Designing a nanobody against a putative L-shaped tail fiber protein

The starting design is a nanobody (VHH) of 120 residues, and its target is a putative L-shaped tail fiber protein from a prokaryotic dsDNA virus, possibly just one domain of it. All structures and binding changes here are computed predictions, not experimental observations.

Target sequence: MSAGYYHFIIEQGATFRHTLTLKDSAGSLVNLTGYTGAEMDLRKNQDDSSEVLTLTTGNSRITLGGSAGTVILEISATDTASLTVGDGVYDLELTDANSKIYRIMEGTYSVRGNTSR

Starting design: QVQLQESGGGLVQAGGSLRLSCAASGRTDDITIMAWFRQTPGKEREFVAAIVRDGGFLLYADSVKGRLTISRGNAKNTVSLQMNVLKPDDTAVYYCAAVSRDGSRRSDYWGQGTQVTVSS

Predicted structure:
Amino acid sequence: MSAGYYHFIIEQGATFRHTLTLKDSAGSLVNLTGYTGAEMDLRKNQDDSSEVLTLTTGNSRITLGGSAGTVILEISATDTASLTVGDGVYDLELTDANSKIYRIMEGTYSVRGNTSR
Amino acid sequence: QVQLQESGGGLVQAGGSLRLSCAASGRTDDITIMAWFRQTPGKEREFVAAIVRDGGFLLYADSVKGRLTISRGNAKNTVSLQMNVLKPDDTAVYYCAAVSRDGSRRSDYWGQGTQVTVSS
């Protein structure tokens, strides 16, 4: 069983929040101010046509940090509570000012149910 | 189809430095991402850093920003992780990973890991 490039753990009923920092090949922060959007699709299987959940800049689940080069991923506790326990896959794409799309991250995730603490 | 070999782990005192290396071999032309992860016993693997072919981006987890630097190695299909100002909390097995993409099909590859131990 291969794991993805990055594996997220999503706890049902807890806020999921994760911050990534982008740098260019010279090691400088990428200025995201001109980027028009971002999208992260969660799916059970990579061949599925339907997403389990979509994170976008438009639905406030992705926040681009401008000159700080950050990408903040967030799923509210209400939304994580509605996710089905299990594993899945995702990709993360950014769209720049010229409509060029970059797949900057991809991998797997697990949704954990917590019946005890 | 892709094999990854890590090297450079070992024991180091807190405040010290290590440089990890990972060499990819086999069918490497389709590799789109090379990355470092780390894992302590009983916990999930934690993303550290990656080099992304598309756009040439470097990605870092927030927890390691500023202390750990990913770069391309001198040899073809090699990446390095420079680790500075090491802390006991950096003790983990460090894994190299690669993502290969052939059209819509993604394949993930992992090295066997290299132990880094930081003594106080």

Numbering is sequential along each chain and follows no antibody scheme. The binder's CDR2 region lies along a target strand, with Leu58 and Tyr60 forming backbone hydrogen bonds to target Lys23 and Thr21. Beside them, binder Phe57 rests against target Leu22, Val30, Tyr102 and Ile104. CDR1 and framework Phe37 meet target Tyr5, while binder Glu44 and Arg101 form salt bridges with target Arg112 and Glu106. Each mutant is made from the running best and compared with it.

1. Ala35→Lys/Leu58→Tyr is predicted to stabilize the complex. In CDR1, Ala35 only touches target Tyr5, whereas the longer Lys donates hydrogen bonds to target His7 and the backbone of Glu106. In CDR2, Tyr58 keeps the backbone pairing with target Lys23 and spreads its ring over Asp24 and Ser25 as well. Nearby, binder Ile33 moves from target Tyr5 to Met105 and Glu106, and Phe37 from Tyr5 to His7. Either replacement could supply the gain, and both enter the running best.

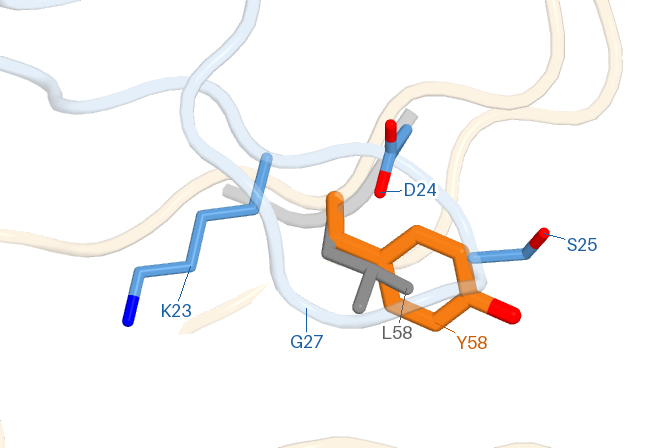
Leu58→Tyr beside target Lys23, Asp24 and Ser25, with the old side chain in gray, the new one in orange and target residues in blue. Dashes in these pictures mark polar contacts in a single prediction; a bond that most other predictions lack is treated as absent in the text.

2. With Tyr58→Phe/Arg106→Lys, predicted binding is far weaker, and the model finds no reliable placement for the binder. Phe drops the hydroxyl of the ring covering target Lys23 to Ser25. In CDR3, Arg106 lies against target Val89 and Glu106 and hydrogen bonds to the backbone of Tyr90. Lys keeps the charge but has less reach and fewer donors, which may matter here.

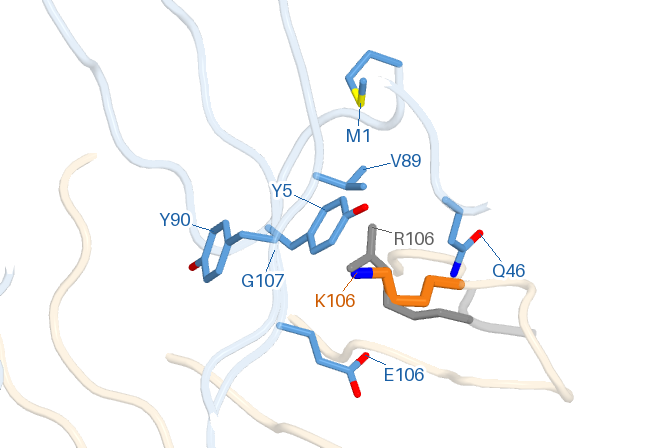
Arg106→Lys among target Gln46, Val89, Tyr90 and Glu106.

3. Ile33→Asn/Ser104→Leu ranks far lower, with an uncertain binding mode. Ile33 in CDR1 sits against target Met105 and Glu106, and a polar amide is plausibly a poor partner for methionine. Ser104 in CDR3 only grazes target Gln46, but the added bulk of Leu cannot be ruled out as the cause.

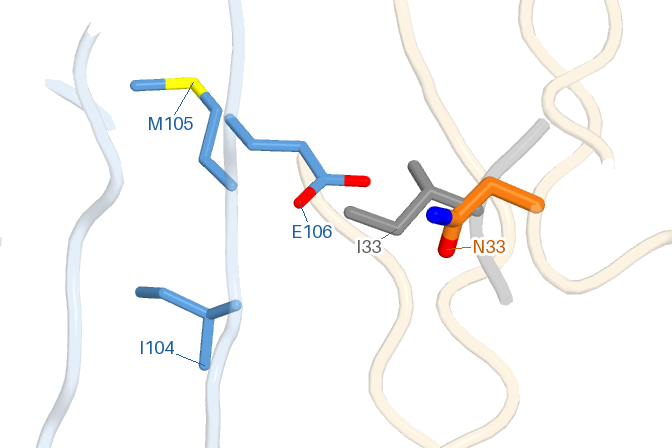
Ile33→Asn near target Ile104, Met105 and Glu106.

4. Predicted affinity is higher for Ala50→Glu/Asp108→Glu. Ala50 in CDR2 has no lasting target contact, while Glu reaches target Met105, presumably with its methylene groups. In CDR3, Asp108 packs against and hydrogen bonds to target Tyr5; Glu gives this up and merely brushes target Glu106, Gly107 and Thr108. One contact is traded for another, so the gain has no clear single source. Both replacements are carried forward.

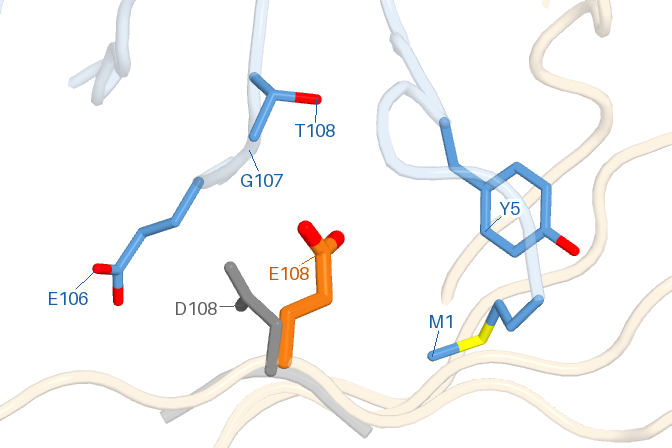
Asp108→Glu with target Tyr5, Glu106, Gly107 and Thr108.

5. Phe57→Gln/Arg101→Lys is predicted to destabilize the complex greatly, leaving no trustworthy pose. Phe57 occupies the largely hydrophobic patch of target Leu22, Val30, Tyr102 and Ile104, where Gln offers much less nonpolar surface. Arg101 in CDR3 pairs with target Glu106 while close to the like-charged target Arg103, and Lys may not reproduce that geometry.

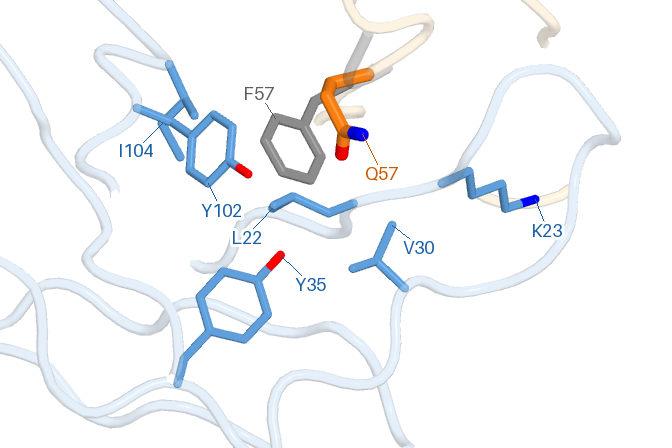
Phe57→Gln, laid onto the earlier design's pose, among target Leu22, Val30, Tyr102 and Ile104.

6. For Gly56→Pro/Glu108→Asp, the modelled interaction gets much weaker and the pose becomes doubtful. Both original residues make only glancing contacts, Gly56 with target Lys23 to Ser25. Asp108 was tolerated earlier, so suspicion falls on the proline, whose ring could forbid a CDR2 backbone shape that glycine allows. The pair does not prove this.

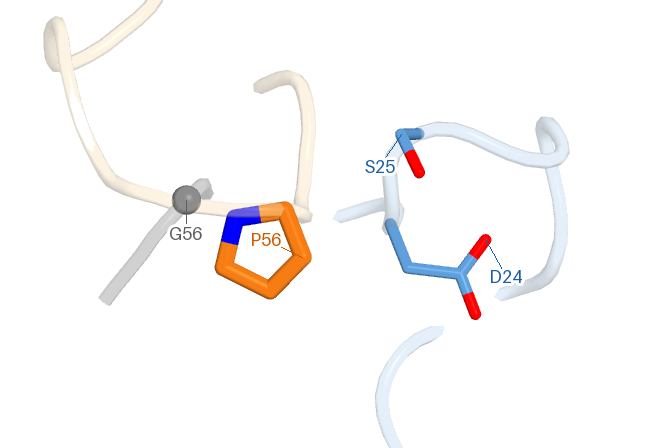
Gly56→Pro, laid onto the earlier design's pose, next to target Asp24 and Ser25.

7. Tyr58→Arg/Arg101→Asn gives far lower predicted affinity and no dependable docking. Arg exchanges the ring on target Lys23, Asp24 and Ser25 for a flexible, positive side chain beside a lysine. Asn is short and neutral, so it cannot keep the salt bridge to target Glu106. Either change could account for the loss.

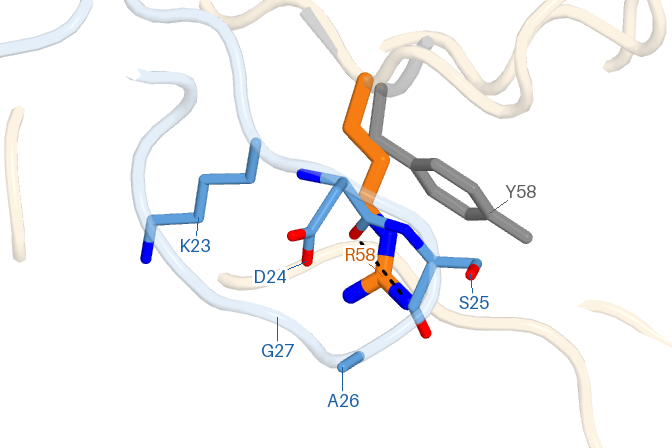
Tyr58→Arg alongside target Lys23, Asp24 and Ser25.

8. Lys35→Pro/Arg101→Leu ranks much lower. Pro35 touches target Tyr5 but loses the hydrogen bond to the backbone of target Glu106, and Leu101 loses the salt bridge to that same residue without finding another stable partner. Binder Ile33 also leaves target Met105, and Phe37 slips from His7 back to Tyr5 and Tyr6. Together, these changes suggest that polar anchoring at target Glu106 helps hold the binder in place.

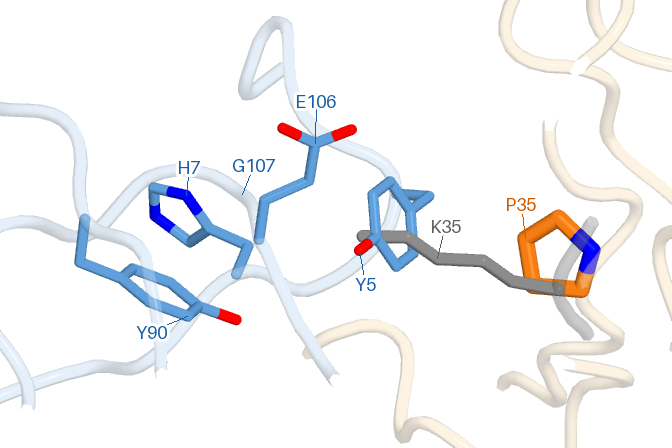
Lys35→Pro near target Tyr5, His7 and Glu106.

9. Phe57→Tyr makes predicted binding far weaker, and the binder can no longer be placed with confidence. The only difference is one hydroxyl on the ring that meets target Leu22, Val30, Tyr102 and Ile104. The likely reading is a snug, nonpolar site with neither room nor a good hydrogen bond partner for that group.

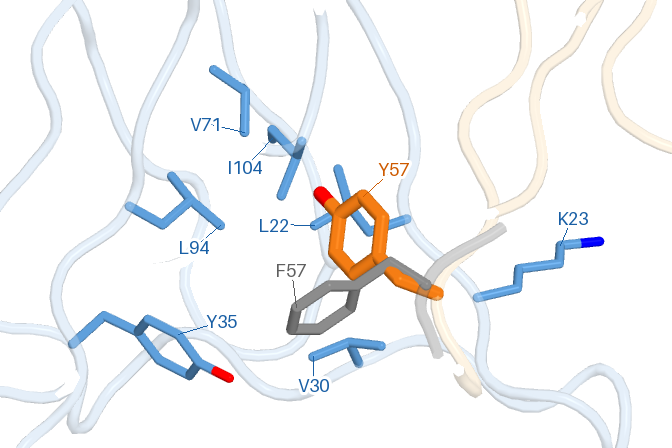
Phe57→Tyr, laid onto the earlier design's pose, with target Leu22, Val30, Tyr35 and Ile104.

10. With Asp54→Ile, the modelled interaction gets weaker. Asp54 in CDR2 lies against target Tyr102, which Ile scarcely reaches, so extra hydrophobicity buys no extra packing. Ile also lacks the acceptor with which Asp, in the starting design, hydrogen bonds to the backbone of target Arg103. A small polar residue seems better suited to this spot.

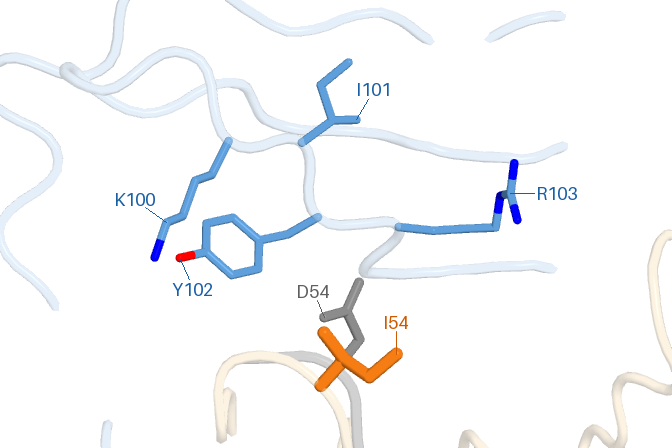
Asp54→Ile beside target Ile101, Tyr102 and Arg103.

11. Leu59→Gly is predicted to destabilize the complex severely, and no convincing pose emerges. Leu59 in CDR2 contacts target Leu22, Ile104 and Met105. Removing its side chain probably leaves a hydrophobic cavity, and glycine may also loosen the segment that pairs with the target strand.

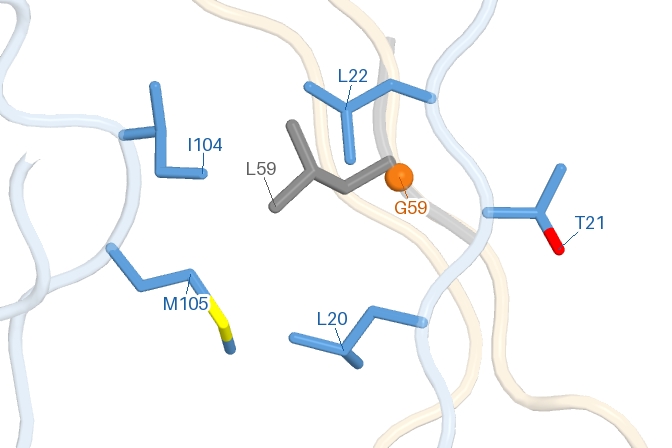
Leu59→Gly, laid onto the earlier design's pose, facing target Leu20, Leu22, Ile104 and Met105.

12. Predicted affinity is much lower for Glu50→Met/Phe57→Ile, whose placement is unreliable. Met might seem a natural neighbour for target Met105, but it removes the charge of Glu50. Ile keeps position 57 nonpolar yet lacks the flat ring that spans target Leu22, Val30, Tyr102 and Ile104. Shape may matter as much as hydrophobicity, although the two effects are not separated.

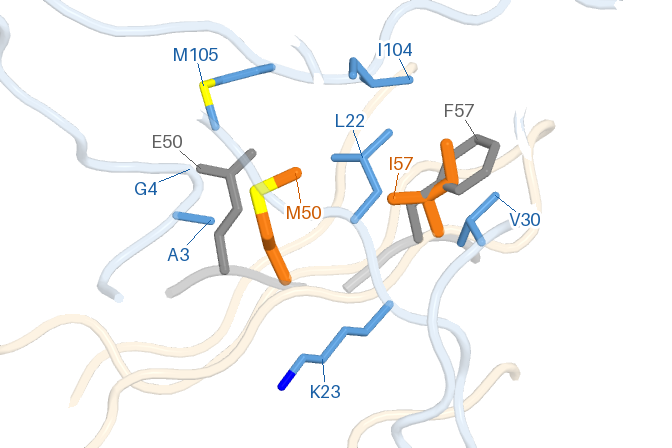
Phe57→Ile/Glu50→Met with target Leu22, Val30, Ile104 and Met105.

13. Leu59→Ile makes predicted binding stronger. Ile keeps the contacts with target Leu22, Ile104 and Met105 and adds Leu20. The two side chains are isomers, so the gain probably comes from fit, perhaps helped by the preference of β-branched residues for an extended backbone. Ile59 joins the running best.

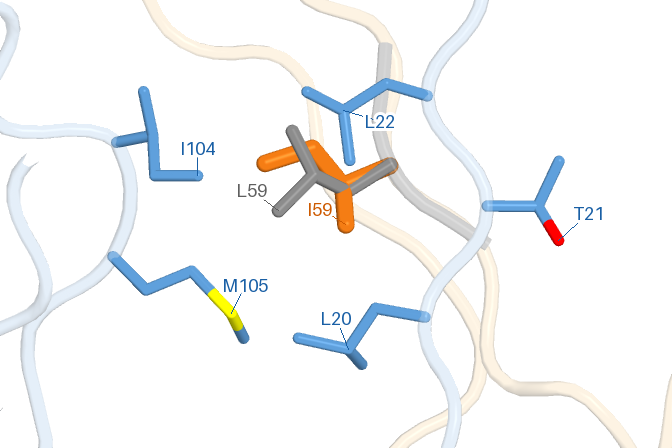
Leu59→Ile against target Leu20, Leu22, Ile104 and Met105.

14. Gly56→Arg/Glu108→Gln ranks far lower, with no well-defined binding mode. Gly56 only skims target Lys23 to Ser25, and Glu108 only skims target Gly107 and Thr108, so lost contacts explain little. As with proline, the CDR2 loop may resent losing its glycine, but the removal of charge at 108 could also contribute.

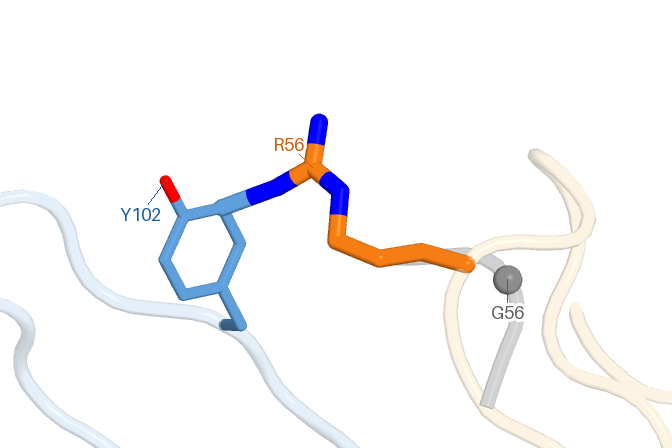
Gly56→Arg near target Tyr102.

15. For Asp54→Pro/Phe57→Pro, the modelled interaction gets far weaker and the pose is in doubt. Asp54 rests on target Tyr102 and hydrogen bonds to the backbone of Arg103, a bond proline's side chain cannot make. Pro57 removes the aromatic ring from the hydrophobic patch, and two prolines so close together may also distort CDR2.

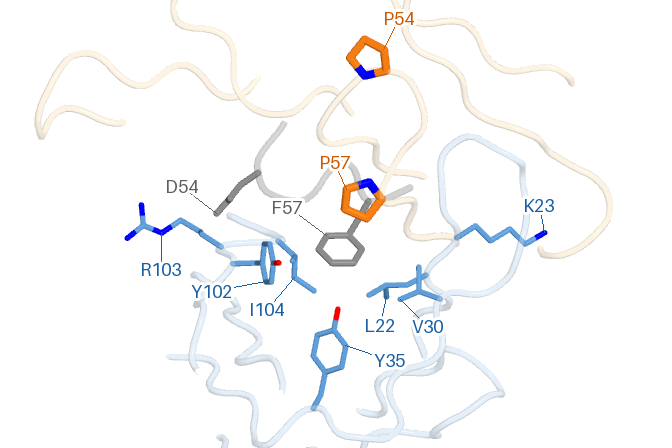
Phe57→Pro/Asp54→Pro, laid onto the earlier design's pose, with target Leu22, Val30, Tyr102, Arg103 and Ile104.

16. Glu50→Tyr/Arg101→Lys brings a large drop in predicted affinity, and the model cannot settle on a pose. A bulky ring may not fit where Glu50 meets target Met105. Lys101 again alters the salt bridge partner of target Glu106, but it never appears alone, so its share remains unknown.

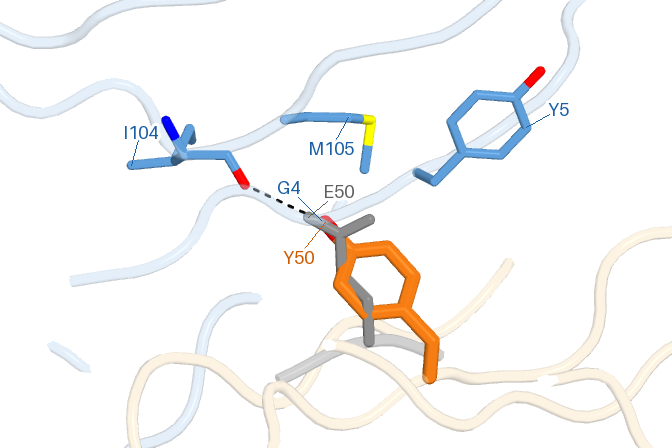
Glu50→Tyr near target Tyr5, Ile104 and Met105.

17. Phe57→Gly/Tyr58→Phe is predicted to destabilize the complex sharply, with no credible docking. Gly removes the whole side chain from the site between target Leu22, Val30, Tyr102 and Ile104. Given the sensitivity of position 57, that could be enough, and we learn little about the hydroxyl lost from Tyr58 beside target Lys23 to Ser25.

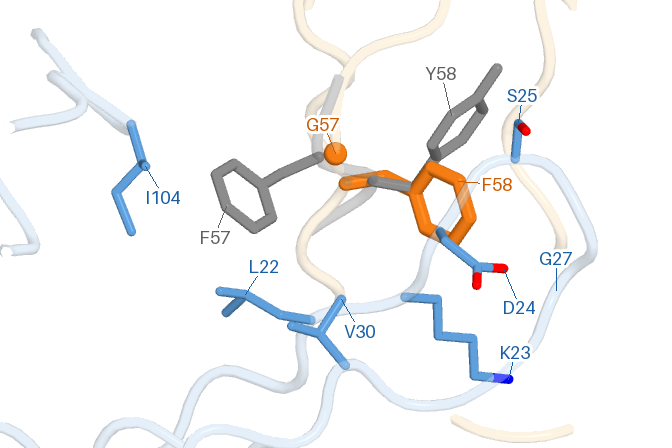
Phe57→Gly/Tyr58→Phe, laid onto the earlier design's pose, with target Leu22 to Ser25, Val30 and Ile104.

18. With Glu50→Arg/Gly56→Ala, predicted binding is much weaker and the placement uncertain. Arg reverses the charge and adds bulk next to target Met105, while Ala adds a methyl where glycine lightly meets target Lys23 to Ser25. Crowding at 50 or loop strain at 56 would each fit the earlier mutants.

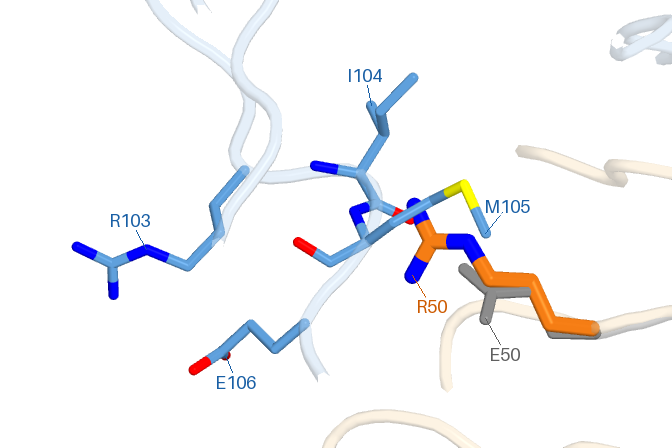
Glu50→Arg, laid onto the earlier design's pose, near target Arg103, Ile104, Met105 and Glu106.

The best design overall is mutant 13, which carries Ala35→Lys/Ala50→Glu/Leu58→Tyr/Leu59→Ile/Asp108→Glu. It ranks far higher than the starting design, and its interface is predicted with confidence.

Final design: QVQLQESGGGLVQAGGSLRLSCAASGRTDDITIMKWFRQTPGKEREFVAEIVRDGGFYIYADSVKGRLTISRGNAKNTVSLQMNVLKPDDTAVYYCAAVSRDGSRRSEYWGQGTQVTVSS

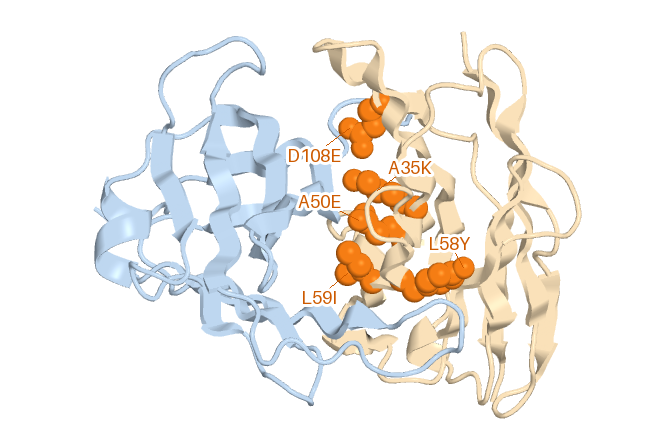
The whole final complex, with the target in pale blue, the binder in pale orange and side chains that differ from the start as orange spheres.

What does this target want from a binder? The predictions favor backbone pairing with its Thr19 to Lys23 strand, supplied by binder residues 58, 60 and 62, beside closely fitted hydrophobic side chains. The clearest preferences, from single replacements, are Phe at binder position 57 against target Leu22, Val30, Tyr102 and Ile104, Ile at 59 against target Leu20, Leu22, Ile104 and Met105, and Asp rather than Ile at 54 by target Tyr102 and Arg103.

On the evidence of paired replacements, the predictions also favor binder Lys35 and Arg101 as polar partners for target Glu106, Ile33 and Glu50 against target Met105, and Tyr58 over target Lys23 to Ser25, with Gly56, Arg106 and Glu108 retained. They argue against adding a hydroxyl at 57, removing the side chain at 59 and, less certainly, placing proline in CDR2, a side chain at 56 or more bulk at 50. Even conservative replacements need checking, since Phe57→Tyr and Leu59→Ile move predicted binding in opposite directions.